# Fitting a nanobody to the β-sheet of a velvet domain

How do you cover an oily patch without offending the polar groups around it? That is the problem at this site on a velvet domain-containing protein from Ascoidea rubescens, where β-strands expose leucine, valine and isoleucine among charged and polar neighbours. All structures and effects on binding here are computed rather than measured, and may be mistaken.

The target: MNSIKLNNAPFSYNFKIERQSICGRQSSHSTKRNLKGYNLVTLSTNNYHKDVKFLVCVYLLNEHGEHDELYQQYLDGQKLIKFFNSYPFTLNFNFSNLGIRKTGRWKLGYTLVVISPRDTENALIHITSNVIEVFSSKSYQYYL

The starting nanobody: EVQLVESGGGLVQAGGSLRLSCVASGIDLALNFMAWYRQPPGNERDWVATIFYYFLVYADSVKGRFTVSRDNAKNTLYLQMNSLEPEDTATYYCWDWTKRIWGQGTLVTVSS

This is the structural model for those sequences.
């Protein structure tokens, strides 16, 4: 490692998926069904400025990682987590209570937004989960 | 070639309302992550709100009073400011996260 450049390195944001759901039973208007398991993303950063704000959103992607505004109607749960005025080594963004209302093969997209008074610290970082299979209630019985 | 142009600022009495516009050229606002910032006289820029995809996020100081929207046909981002306070006095800027560019700003002065 070249130690000479470390003193002037730009801010870094290591944003990654720690755990993800791999399957779930289709959610509905009348019966909320969470994806099986746990969806956790983390951020490690060397930016310790107290006036920097971190937002993470989660949204639905098709199995090819493509976004469509129509998919917003299919994803339930808490979709936005904010850390304002924090001092992190590692921030945990636990997206609990996610459900998907449409059967099929889906992915979760996550976007980190770094908000600062200093625009050199502003950032967007996008990451994408592996496939999550969502079964109808009928099909889910066979999957079990 | 990529340009953001804010307008709609002016002098308004406390308790009043203004609507700011940010017209974009050279980019498609529907696909971009956008924000409003403001810079009070003699102070640093301060984040106001962000719009990206279908998410709208506001600073606590403006929540419930300010609303962000966009008109994709006009490629224009809006900031509706209600119940204005003297502390809202600032030059307001739009910001594109993807292209990392600012507009020129529009001055809002709220008198008591």
């Amino acid at each position: 490692m070249n130690s000479i450049k470390l003193n002037n390195a730009p801010f870094s944001y290591n944003f990654k998926i720690e755990r993800q759901s791999i399957c779930g039973r289709q959610s509905s208007h009348s019966t909320k069904r969470n994806l099986k398991g746990y969806n956790l993303v983390t951020l490690s950063t060397n930016n310790y400025h107290k006036d920097v704000k971190f937002l993470v959103c989660v949204y639905l992607l098709n199995e090819h990682g493509e976004h469509d505004e129509l998919y917003q109607q299919y994803l339930d749960g808490q979709k936005l987590i904010k850390f304002f005025n924090s001092y992190p080594f590692t921030l945990n963004f636990n997206f609990s209570n996610l459900g998907i209302r449409k059967t099929g093969r889906w992915k979760l997209g996550y976007t980190l937004v770094v908000i600062s008074p200093r625009d050199t610290e502003n950032a967007l970082i996008h990451i994408t989960s592996n496939v999550i299979e969502v079964f109808s209630s009928k099909s889910y019985q066979y999957y079990l | 070639e990529v340009q953001l142009v804010e307008s709609g600022g002016g002098l308004v009495q406390a308790g009043g309302s203004l609507r700011l516009s940010c017209v974009a050229s050279g980019i498609d606002l529907a696909l971009n992550f956008m924000a409003w910032y403001r810079q009070p006289p003699g102070n640093e820029r301060d984040w106001v709100a962000t719009i990206f995809y279908y998410f709208l996020v506001y600073a606590d100081s403006v929540k419930g009073r300010f609303t962000v929207s966009r008109d994709n046909a006009k490629n224009t981002l809006y900031l509706q400011m209600n119940s204005l306070e003297p502390e809202d006095t600032a030059t307001y800027y739009c910001w594109d996260w993807t292209k990392r560019i600012w507009g020129q700003g529009t001055l809002v002065t709220v008198s008591s």

Numbering runs sequentially along each chain, not by an antibody scheme. Each candidate is made from the best design so far, the incumbent, and compared with it.

## CDR2 against the strands

What does Y54Q+V57Y do, when the binder's Y54 rests on target Q72 and its V57 on target L55 and L80? The modelled interface deteriorates sharply. Q54 finds no lasting partner, while Y57 keeps target L55 and hydrogen-bonds to K82. The nanobody shifts, and its F52 leaves target C57 and V113. That disturbed packing may outweigh the new bond.

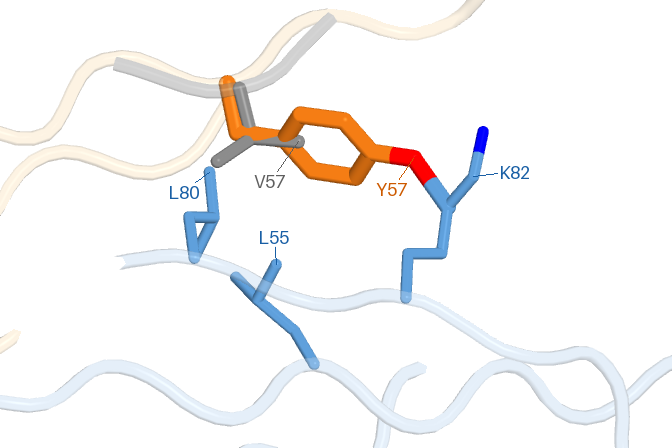
V57Y beside target L55, L80 and K82, with the old side chain gray, the new one orange and target residues blue. These views use one predicted model apiece and draw its polar contacts as dashes; the text counts only contacts that most of the models share.

How does Y54I+F55L fare, replacing both the ring on target Q72 and its neighbour on target C57, K79 and L80? Predicted binding is greatly reduced. I54 only grazes target K79, and the binder's L55 holds target C57 and K79 but loses L80. Branched side chains probably cover this surface less well than flat rings.

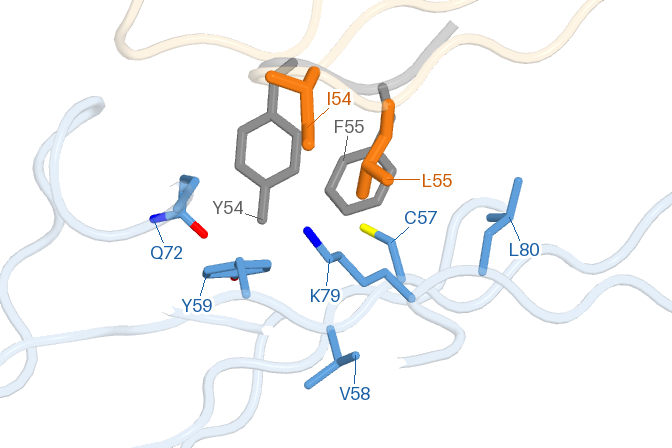
Y54I+F55L near target C57, Q72, K79 and L80.

What about F55Y+T98K, which adds a hydroxyl to the ring on target C57, K79 and L80, and a charge where CDR3 brushes target L124? Predicted binding is essentially unchanged, and the starting design remains the incumbent. Y55 keeps its partners and hydrogen-bonds to the backbone of target V58, while K98 still only brushes L124. The new bond may merely repay the cost of taking a hydroxyl out of water.

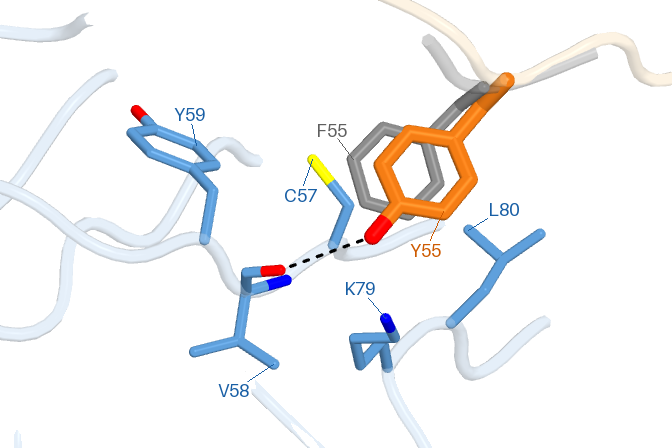
F55Y among target C57, V58, K79 and L80.

## CDR3 and CDR2 across the hydrophobic face

The binder's W97, in CDR3, lies on target V113, I115 and L124, while its L56 has no stable contact. What follows from L56I+W97F? The modelled interaction gets stronger, and this candidate becomes the incumbent. F97 sits against target V113, N122 and L124, and I56 stays unengaged. The smaller ring may fit the patch more comfortably, though I56 could contribute indirectly.

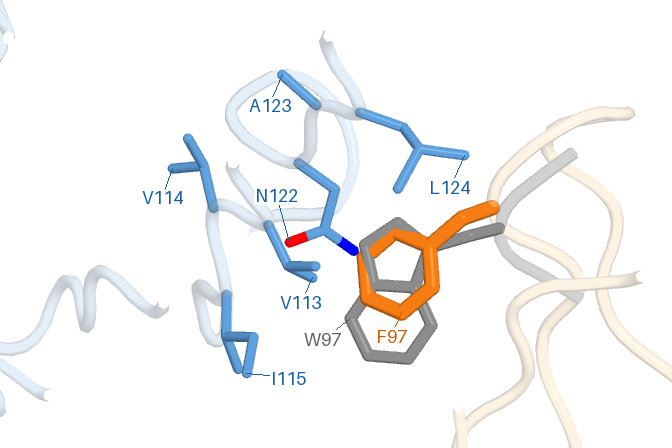
W97F against target V113, I115, N122 and L124.

Where does Y54R+W95P lead, given that Y54 touches target Q72 and W95 lies against target D119 and N122? This candidate is inferior by the score. R54 moves to target Q73, P95 holds nothing steadily, and the nanobody repositions, losing the hydrogen bond from its Y37 to the backbone of target S116. Proline removes a broad surface and restricts the backbone, a plausible cause, but the arginine may share the blame.

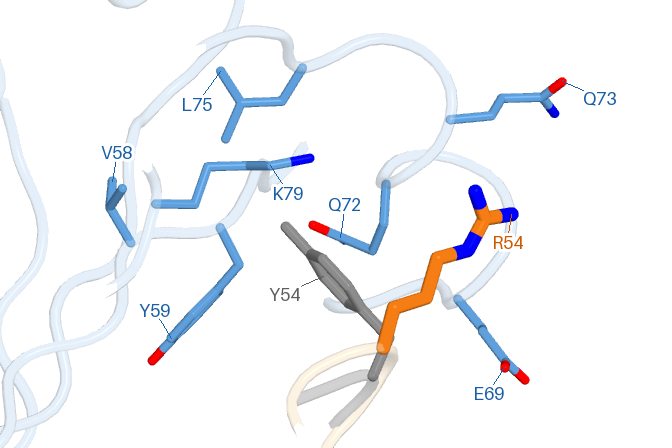
Y54R with target E69, Q72, Q73 and K79.

In the incumbent, V57 touches target L55, and F97 touches target V113, N122 and L124. What happens when V57Y+F97W enlarges both? The modelled interaction gets much weaker. Y57 adds target L80 and a hydrogen bond to K82, and W97 adds target I115 and A123. Elsewhere, however, the binder's Y37, W47 and W95 lose their contacts with target S116, F84 and D119, respectively. The extra bulk seems to gain local contact at the expense of the overall fit.

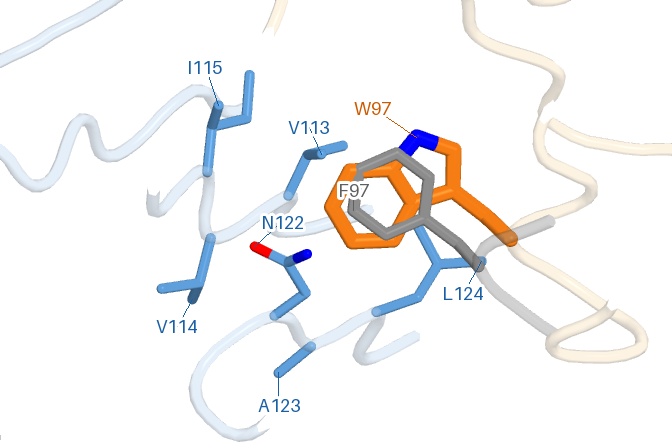
F97W beside target V113, I115, N122, A123 and L124.

## Where CDR1 meets the sheet

The binder's F33 spans target T111, L124 and H126, and its F97 lies on target V113, N122 and L124. How does the interface respond to F33L+F97Y? Predicted binding is reduced. L33 retains only target L124, and Y97 trades target V113 for A123. A hydroxyl may be unwelcome on this oily patch, although its effect cannot be separated from the change at binder position 33.

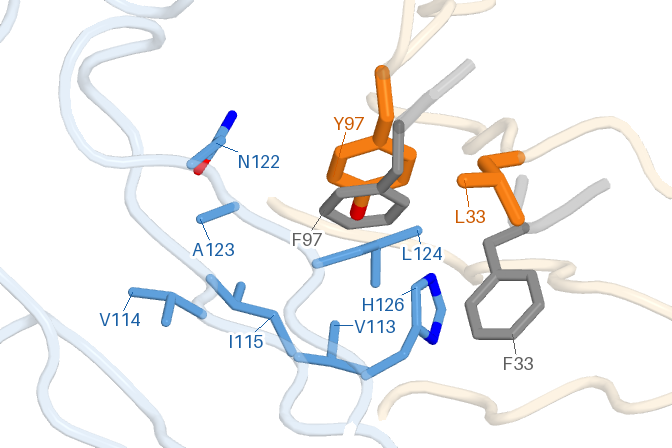
F33L+F97Y near target V113, A123, L124 and H126.

And F33V+Y53R, which replaces that same ring on target T111, L124 and H126, along with a CDR2 tyrosine on target Y59 and H67? The modelled interface improves, and both edits join the incumbent. V33 touches target V113 and L124, while R53 keeps the tyrosine's partners and adds a hydrogen bond to target H67. The binder's F52 now reaches target Y59, T111 and H126. Valine may leave room for that ring to take over, and arginine offers both a packing surface and a polar tip. Either edit, or both, could be responsible.

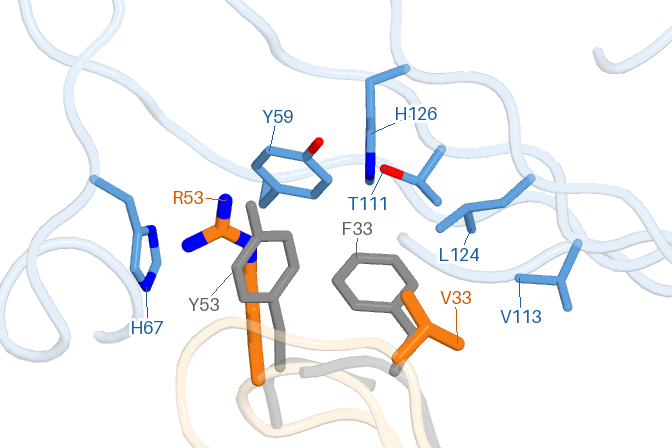
F33V+Y53R with target Y59, H67, T111, V113, L124 and H126.

## Around the three loops

Does charge matter in CDR3, where T98D+K99D replaces a threonine skimming target L124 and a lysine with no regular partner? The candidate is about level by the score, so the incumbent stays. D98 settles against target L124, D99 remains free, and the binder's F97 loses a contact that the incumbent makes with target I115. Neither aspartate forms a salt bridge, which may explain the indifference.

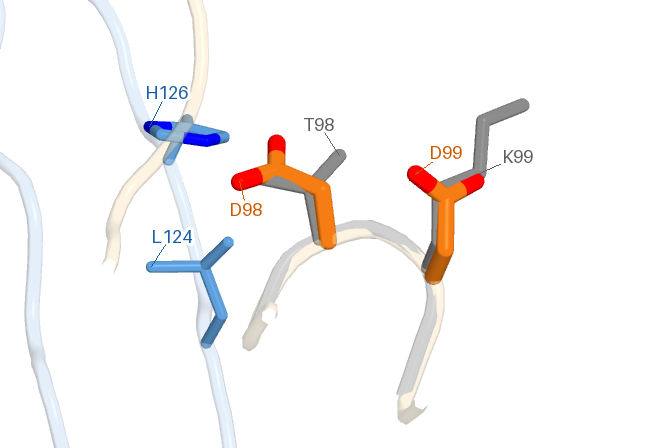
T98D+K99D near target L124 and H126.

Back in CDR2, Y54 still meets target Q72, and V57 now touches target L55, L80 and F84. What if Y54G+V57W moves the bulk from one to the other? The modelled interaction weakens. G54 makes no lasting contact, W57 lies on target L55, C57 and L80, and both it and the binder's W47 miss target F84. The lost tyrosine and crowding by tryptophan are both plausible causes.

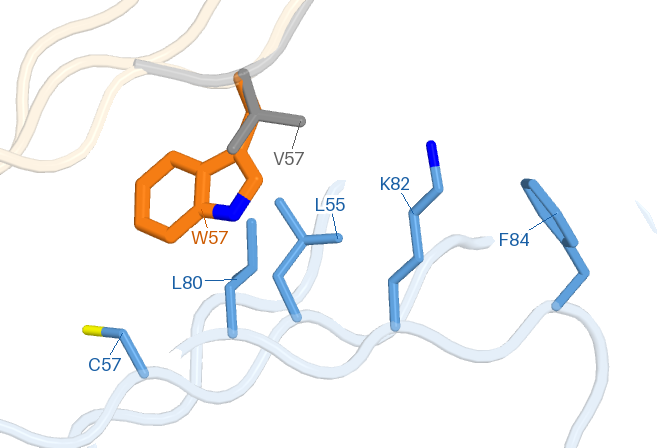
V57W among target L55, C57, L80, K82 and F84.

What comes of L29V+T98D, which shortens a CDR1 residue with no steady hold on the target and alters the threonine at the edge of target L124? Predicted binding hardly moves, and the edits are set aside. V29 is also unengaged. D98 again meets target L124 as F97 leaves target I115, perhaps an even trade.

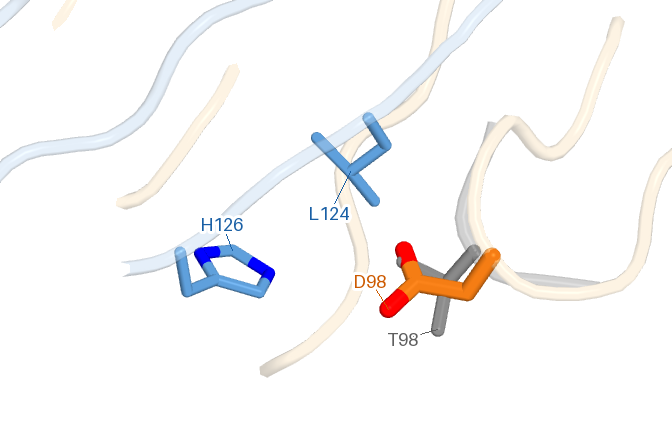
T98D beside target L124 and H126.

The binder's N32 likewise lacks a regular partner, while T98 grazes target L124. How does N32H+T98D compare? It roughly ties with the incumbent by the score and is not kept. H32 finds nothing to hold, and the exchange of target I115 for L124 recurs. Position 32 appears to lie outside the working interface.

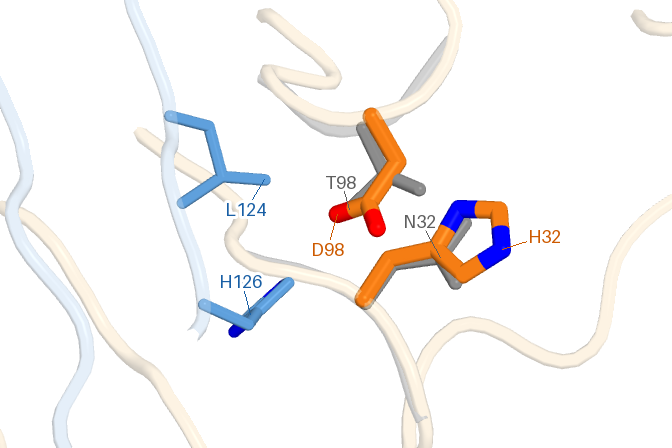
N32H+T98D with target L124 and H126.

Neither A30 nor M34 in CDR1 consistently touches the target, so what does A30K+M34L do? The modelled interface is much the same, and the incumbent stands. K30 and L34 make no stable contact either, suggesting that the added charge is too remote to count and that leucine is a tolerable substitute for methionine.

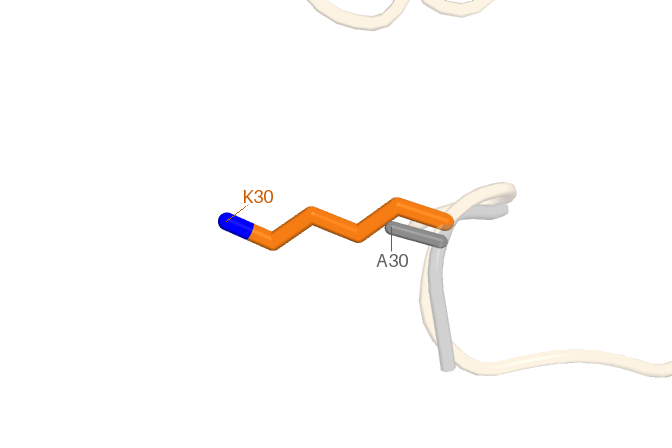
A30K, with no target residue close enough to be drawn.

What is the effect of N32H+K99D, pairing CDR1 and CDR3 positions that have no steady partners? Predicted binding stays about where it was, and neither edit is carried forward. Both new side chains remain unengaged. The binder's F55 slips off target L80, and the contacts do not explain why that costs so little.

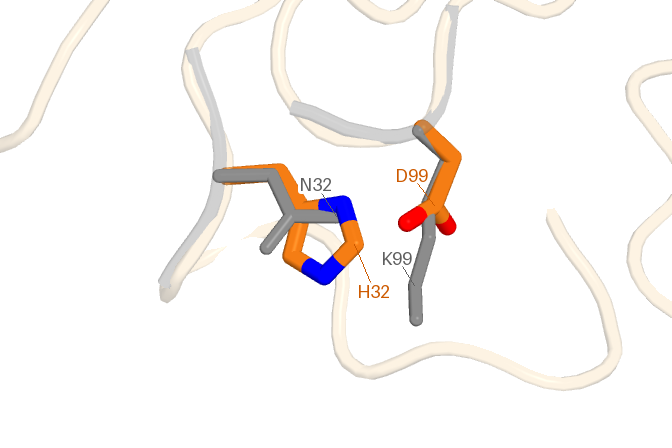
N32H+K99D, with no target residue near enough to show.

What does A30R+T98D bring, with a long side chain replacing the unengaged alanine and an acid replacing the threonine that brushes target L124? The modelled interaction is about as strong as before, leaving the incumbent in place. R30 only skims target E69, apparently too lightly for their opposite charges to help. D98 meets target L124, and F97 once more gives up target I115.

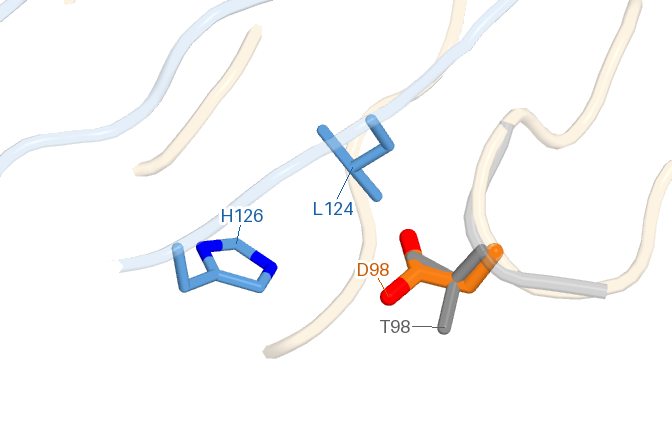
T98D next to target L124 and H126.

## The whole interface

The best design overall carries F33V+Y53R+L56I+W97F. It is superior to the start by the score, and its interface is predicted with confidence.

Its sequence: EVQLVESGGGLVQAGGSLRLSCVASGIDLALNVMAWYRQPPGNERDWVATIFRYFIVYADSVKGRFTVSRDNAKNTLYLQMNSLEPEDTATYYCWDFTKRIWGQGTLVTVSS

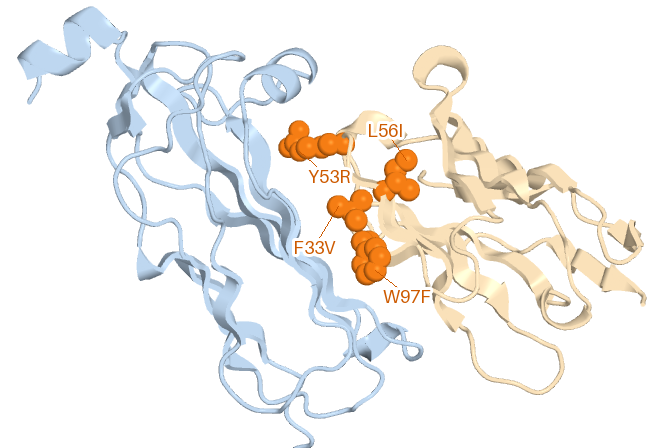
The final complex, with the target pale blue, the binder pale orange and side chains that differ from the start as orange spheres.

The predictions favor hydrophobic side chains of the right size over the strands. That means a ring at binder position 55, phenylalanine or tyrosine, on target C57, K79 and L80, a compact valine at 57 on target L55, L80 and F84, and phenylalanine at 97 on target V113, I115 and L124. They also favor V33 paired with R53, which lets the binder hydrogen-bond to target H67 while its F52 covers target T111 and H126.

Around this core, the favored design keeps Y54 on target Q72, W47 on target K53, F84 and I115, and W95 on target D119. The binder's Y37, R100 and W102 hydrogen-bond to the target stretch from S116 to N122, and its E44 forms a salt bridge with target R118, though these polar anchors were never edited.

Edits at binder positions 29, 30, 32, 34, 98 and 99 make little predicted difference. Because all edits came in pairs, blame is tentative, but the predictions argue against large rings at 57, losing the ring at 54 or 55, proline at 95, and L33 combined with Y97. Above all, they disfavor gaining a local contact by unseating the rest of the binder.